# Reading the interface between a minibinder and an M48 metallopeptidase

The surface covered on this bacterial M48 family metallopeptidase consists of an exposed strand, a positively charged loop leading into it, and neighbouring helices. The minibinder lays a strand of its own alongside the target's, pairing backbone to backbone.

Target sequence: MRTPDDSTELAEDERRELMRERVASWAQRLNVQPRQVRVQCMTRKWGSCSAAGVVTLAADLADQDVGFQDFVIVHELLHLRVPNHGKLFKALLTAHVPAWQTHASQRTNAKRPTATNESATKR

Starting binder: MTYYVDFEGYRFEIIRDGNDLDIYVNGRQMPYSYIIIRPFNEKDAKEVARELIYEDEDFREQLRQ

In silico complex, binder last:
């Protein structure tokens, strides 16, 4: 039997590295520096940012629409500079992710697909 | 919507606004951003409290402040 690339662990490592590179790129563009970037398998959140500057992202965020990826990444990185969702935060988010309000309200069921009679892909 | 969770001696107030959570512990607003995966209900809020206490060292450090 030929061995195709069937190792989920290897693909997951590549996904994590790509996500770290995207975060580093956005951090440079936003002129912020996270203390640490973690990319982990997570079931309850797409991302988080602590006051200590640790940004955590779901590994399978890399499988989502690129616009949504940018929204999550930029949203968390902006918290390194602006701690709340006031006018300044929203202005910066709009400048870098113009469609952010659509993404902020977007239903994301990629991790938990709906039954065949109810498709989550209508958008 | 606001979820109240008592966990490990801490009183959490978890306020959901769209995909964002605003988290208070014992009345103190925590400087912590959290973008949820939907759907999100009271069971999920209890798991968030457990996650933050047991699995997030940075969150625990913030509580010491």
């Amino acid at each position: 039997m030929r061995t195709p690339d069937d190792s989920t662990e290897l693909a997951e490592d590549e996904r994590r590295e790509l996500m770290r590179e995207r975060v580093a790129s956005w951090a440079q563009r936003l002129n912020v520096q996270p203390r640490q970037v973690r990319v982990q398998c997570m079931t309850r959140k797409w991302g988080s940012c602590s006051a200590a500057g640790v940004v955590t992202l779901a590994a399978d965020l890399a499988d989502q629409d690129v616009g949504f990826q940018d929204f999550v990444i930029v949203h968390e990185l902006l918290h390194l500079r602006v701690p709340n969702h006031g006018k300044l935060f929203k202005a910066l988010l709009t400048a870098h992710v113009p469609a952010w309000q659509t993404h902020a309200s977007q239903r994301t069921n990629a991790k938990r697909p709906t039954a065949t009679n109810e498709s989550a892909t209508k958008r | 919507m606001t979820y109240y969770v008592d966990f490990e001696g801490y009183r959490f107030e978890i306020i959901r606004d769209g995909n964002d959570l605003d988290i208070y512990v014992n009345g103190r607003q925590m400087p912590y951003s959290y973008i949820i995966i939907r759907p999100f209900n009271e069971k999920d809020a209890k798991e968030v409290a457990r996650e933050l206490i047991y699995e997030d060292e940075d969150f625990r450090e913030q509580l010491r402040q």

All structures and outcomes here are computed, and only experiments could confirm them. Each candidate carries mutations in the binder and is compared with the parent sequence, the best design so far.

## The paired strands and their flanks

Problem: Binder Tyr32 sits in the loop just before the pairing strand. What does Y32N do?

Solution: The modelled interaction gets weaker. Tyrosine rests against target Ser48 and Ser50, a surface that the smaller asparagine probably covers less well, though the candidate cannot be placed reliably.

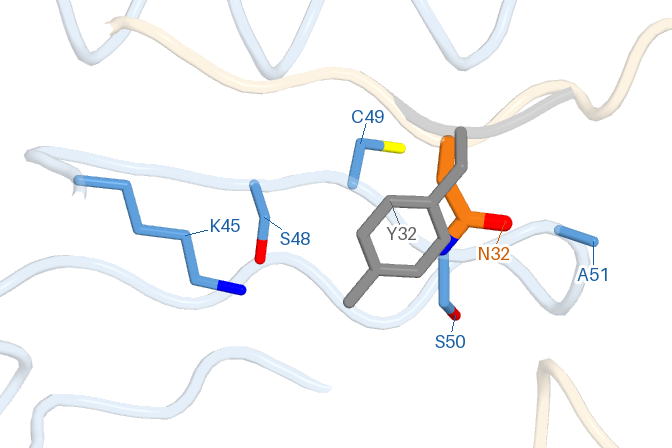
Y32N near target Ser48 and Ser50, with the old side chain gray, the new one orange and target residues blue. Here and below, any dashes link polar atoms that lie close in one sampled model; the text counts only contacts that most of the models share.

Problem: What if Y32F keeps the ring, while R38K alters the loop after the strand?

Solution: This is a predicted loss. Binder Arg38 only grazes target Thr108, and phenylalanine lacks just the tyrosine hydroxyl. With no dependable model of the complex, neither mutation can be singled out.

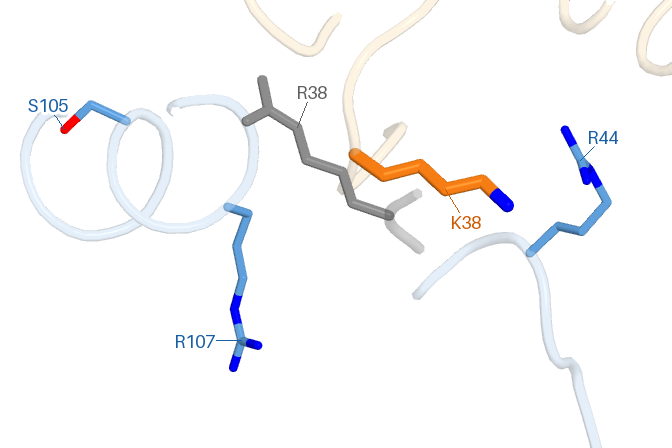
R38K beside target Arg44, Ser105 and Arg107.

Problem: How do two arginines on binder strands, D20R and S33R, fare?

Solution: They are predicted to be severely damaging. In the parent sequence, Asp20 hydrogen bonds to target His75, and Ser33 to target Glu76 and His79. The new arrangement is uncertain, but long cationic side chains plausibly crowd this polar cluster.

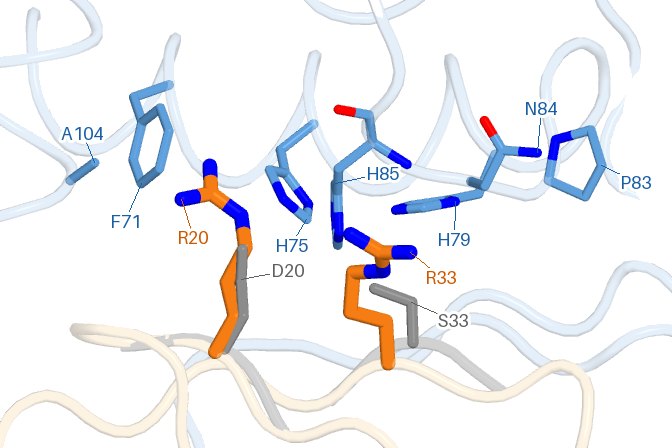
D20R and S33R laid onto the parent's pose, near target His75, His79 and His85.

Problem: What follows from I37F, just past the strand, with E51K in the binder's first helix?

Solution: The pair is predicted to destabilize the complex, and no clear binding geometry emerges. Binder Ile37 lies along target Thr43 through Trp46, while binder Glu51 forms a salt bridge with target Lys45. Reversing that charge may create repulsion, although the phenylalanine could also contribute.

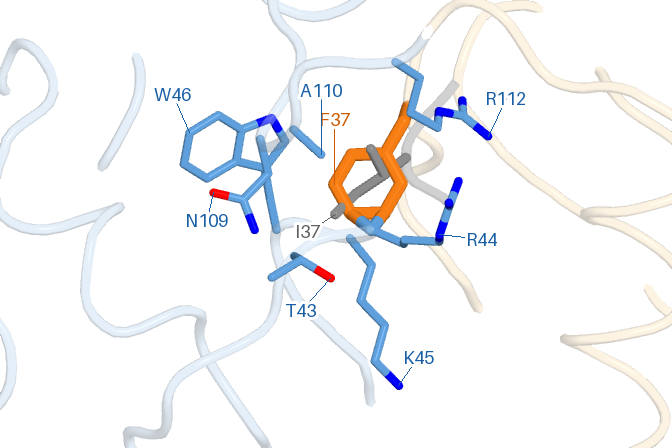
I37F with target Thr43, Arg44, Lys45 and Trp46.

Problem: Suppose D20L and E51Q neutralize two binder acids. What happens?

Solution: Predicted binding weakens. Leucine cannot reproduce the side-chain hydrogen bond to target His75, nor glutamine the salt bridge to target Lys45. Either might matter, but the candidate's placement is too doubtful to tell.

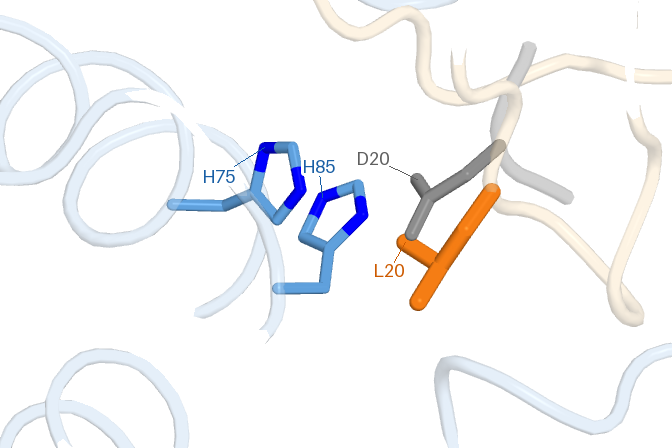
D20L near target His75 and His85.

## The helix face and the rim

Problem: Binder Ile35 points from the pairing strand toward a target helix. What does I35M change?

Solution: The modelled interaction gets much stronger, and this candidate becomes the parent sequence. Both residues make backbone hydrogen bonds with target Trp46 and Gly47 and touch Val72 and His75. Methionine trades packing against target Trp46 and Glu76 for contact with Phe71, suggesting that a flexible, unbranched chain fits this helix better. Elsewhere, binder Asp20 gains a hydrogen bond to target His85, and binder Tyr32 one to target Ser48.

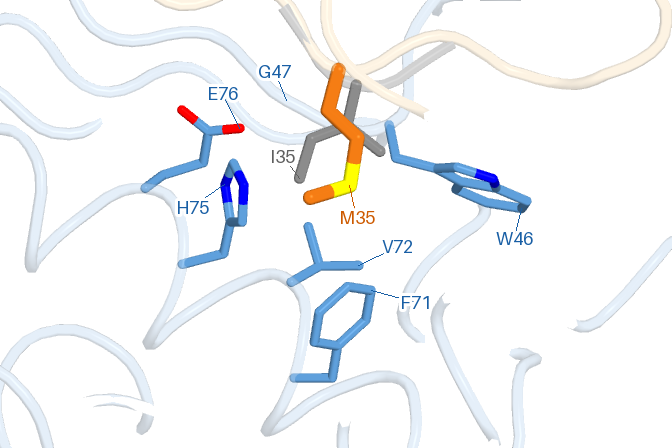
I35M among target Trp46, Phe71, Val72 and His75.

Problem: What about a ring here, M35F, together with the loop mutation D56Y?

Solution: A large predicted loss follows, with no trustworthy pose. Binder Asp56 hardly reaches target Lys45, so suspicion falls on replacing the well-packed methionine with a rigid ring, though the two effects are not separated.

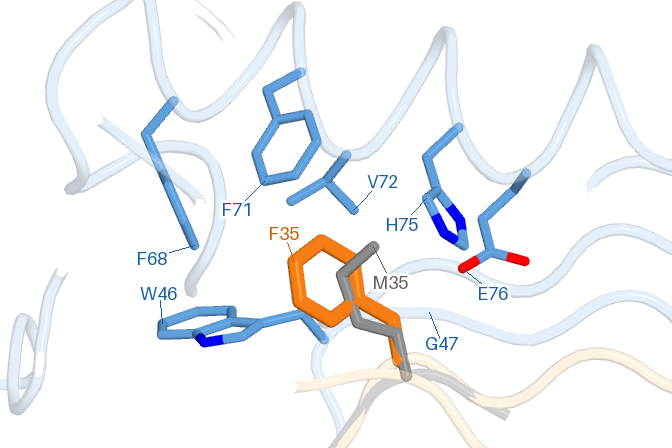
M35F with target Trp46, Phe68, Phe71 and His75.

Problem: How does the binder respond to Y32L plus D58M in its second helix?

Solution: The combination is predicted to be strongly destabilizing. In the parent sequence, Tyr32 hydrogen bonds to target Ser48, and Asp58 forms a salt bridge with the target's Arg38. Neither nonpolar replacement can do likewise, a plausible cause, although the new complex is poorly defined.

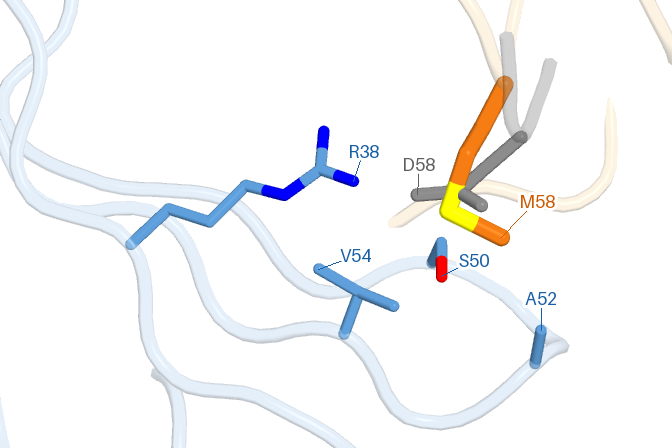
D58M near target Arg38, Ser50, Ala52 and Val54.

Problem: What do P31F, in the loop before the strand, and E51Y do together?

Solution: The modelled interaction becomes far weaker. Binder Phe31 keeps the backbone hydrogen bond to target Ala51 but loses proline's packing there. Binder Tyr51 meets target Lys45 with a hydrogen bond and packing, which may be a poor exchange for a salt bridge.

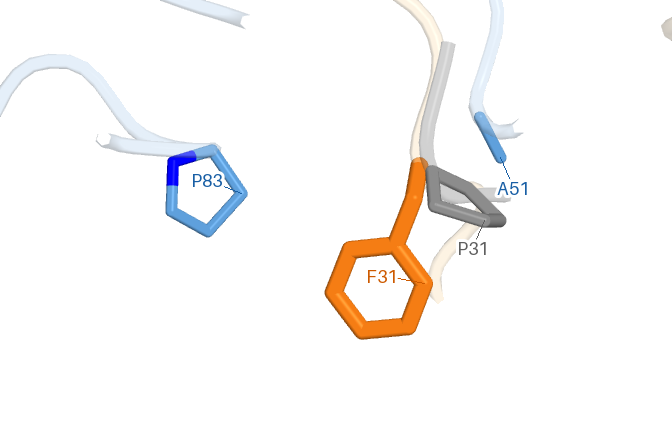
P31F with target Ala51 and Pro83.

## Around the target's tryptophan and basic loop

Problem: Two binder loops change in N19Y and I37K. What is the effect?

Solution: This is a predicted gain, and both mutations join the parent sequence. Asn19 hydrogen bonds to the backbone of target Ala104, whereas tyrosine nestles against that residue and target Trp46, Phe68 and Phe71. Binder Lys37 retains isoleucine's contacts, adding a salt bridge to target Asp60 and a hydrogen bond to the backbone of target Met42. Both changes look useful, but their shares are unknown.

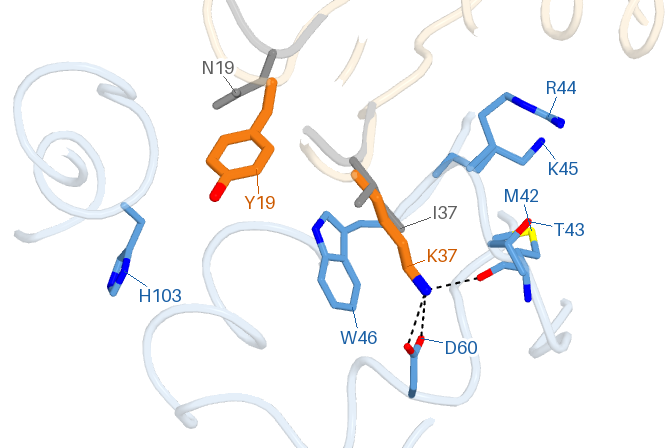
I37K and N19Y with target Met42, Arg44, Trp46 and Asp60.

Problem: Where does M35Y lead when combined with D44F in the first helix?

Solution: It leads to a large predicted loss. Binder Tyr35 keeps the backbone pairing but exchanges target Val72 and Glu76 for Trp46, while binder Tyr19 loses its aromatic partners. The two tyrosines may compete for space, and new packing of binder Phe44 on target Arg44 apparently cannot compensate.

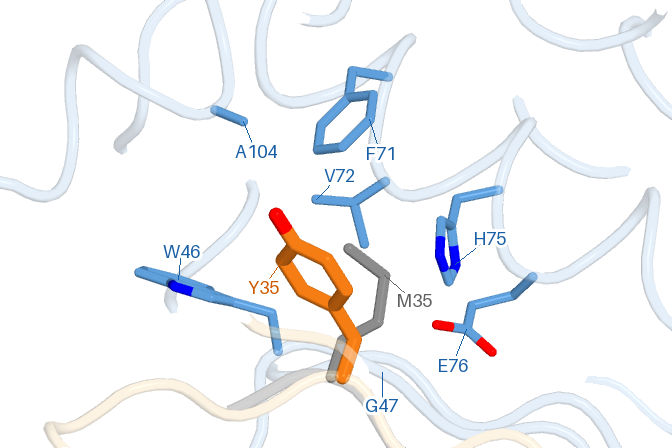
M35Y among target Trp46, Phe71, Val72 and His75.

Problem: What if E51F and D58S replace an acid in each binder helix?

Solution: The candidate is predicted to bind much more weakly. In this parent sequence, Glu51 forms salt bridges with target Arg44 and Lys45, while Asp58 pairs with target Arg35 and hydrogen bonds to target Ser50. The replacements only brush the surface, so the lost polar contacts are a likely cause.

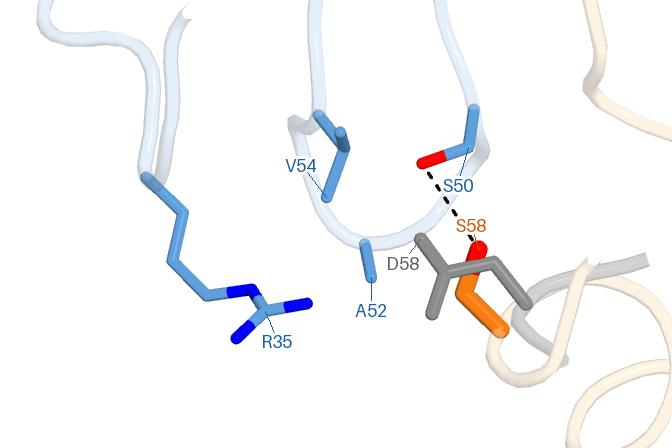
D58S near target Arg35, Ser50 and Ala52.

Problem: And E51Q alone, which keeps the shape but removes the charge?

Solution: It is predicted to be damaging. Glutamine loses the bridges to target Arg44 and Lys45. Although binder Asp44 now pairs with target Arg44, the charge at binder position 51 seems to matter in itself.

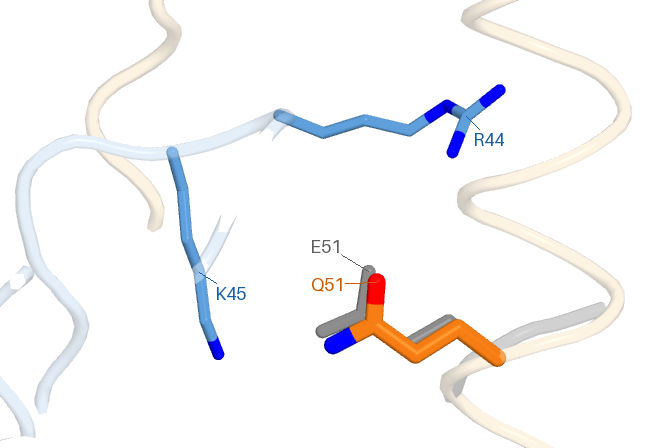
E51Q beside target Arg44 and Lys45.

Problem: How does Y19F fare alongside I36F in the pairing strand?

Solution: The modelled interaction weakens. Binder Phe19 keeps target Phe71 and Ala104 and picks up Trp100, but leaves Trp46 and Phe68. Binder position 36 makes little contact either way, which points tentatively to the shifted ring at position 19.

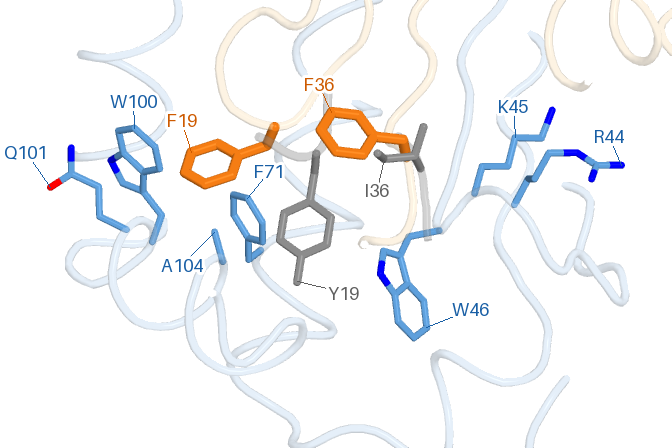
Y19F and I36F with target Trp46, Phe71, Trp100 and Ala104.

Problem: What comes of K37P and R38Y, neighbours in the loop after the strand?

Solution: They are predicted to destabilize the complex greatly. Proline, lacking both a backbone NH and a charge, loses the bonds to target Arg44, Met42 and Asp60. Binder Tyr38 also gives up arginine's hold on target Ala104 and Gln106, so both mutations may contribute.

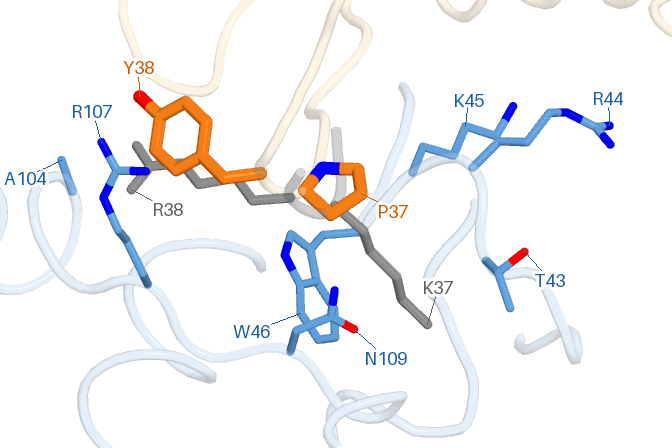
K37P and R38Y near target Arg44, Trp46, Ala104 and Arg107.

Problem: What happens when M35I restores isoleucine and K37D reverses a charge?

Solution: The predicted loss is large. Binder Ile35 no longer reaches target Phe71. Binder Asp37 keeps the backbone pairing with target Arg44 and finds target Arg112, but loses Met42 and Asp60. The earlier I35M result suggests that the reversal at position 35 explains at least part of the loss.

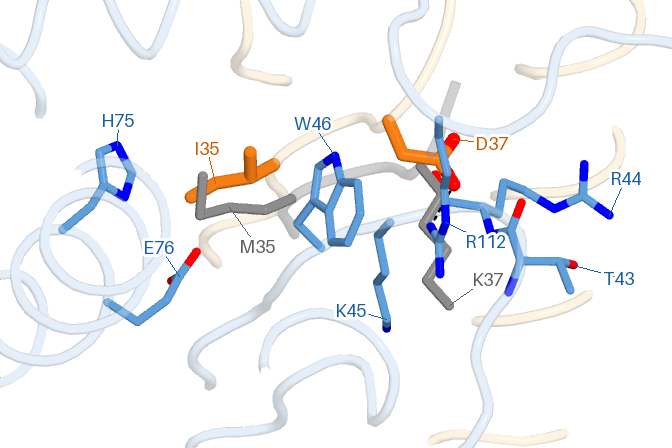
K37D and M35I with target Arg44, Trp46, His75 and Arg112.

## The interface as a whole

The best design carries N19Y, I35M and I37K. Its interface is modelled with confidence, and its predicted interaction is much stronger than the starting binder's.

Final binder: MTYYVDFEGYRFEIIRDGYDLDIYVNGRQMPYSYMIKRPFNEKDAKEVARELIYEDEDFREQLRQ

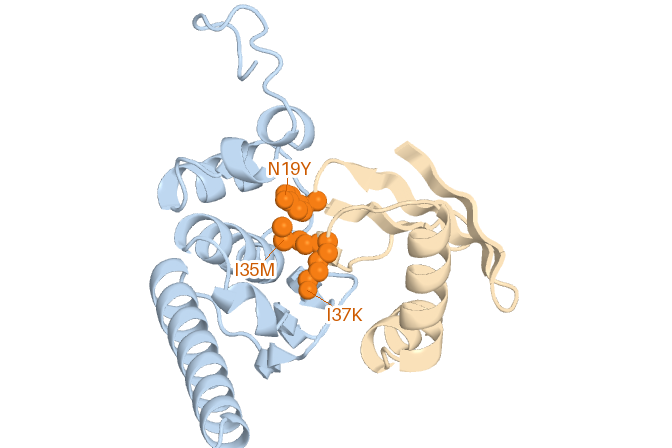
The final complex, with the target pale blue, the binder pale orange and the mutated side chains as orange spheres.

The predictions favor a binder whose backbone pairs with the target through positions 31, 33, 35 and 37. The clearest side-chain preference is flexible methionine at 35, reaching target Phe71. Tyrosine at 19, against the target's aromatic patch, and lysine at 37, reaching target Asp60, are favored as a pair. An acid at 51 suits target Arg44 and Lys45, and tyrosine is preferred to asparagine at 32.

With less certainty, because these mutations come in pairs, the predictions also favor keeping binder Asp20, Ser33, Arg38 and Asp58. On the same footing, they argue against aromatic rings at 35, proline at 37 and arginines facing the target's histidines.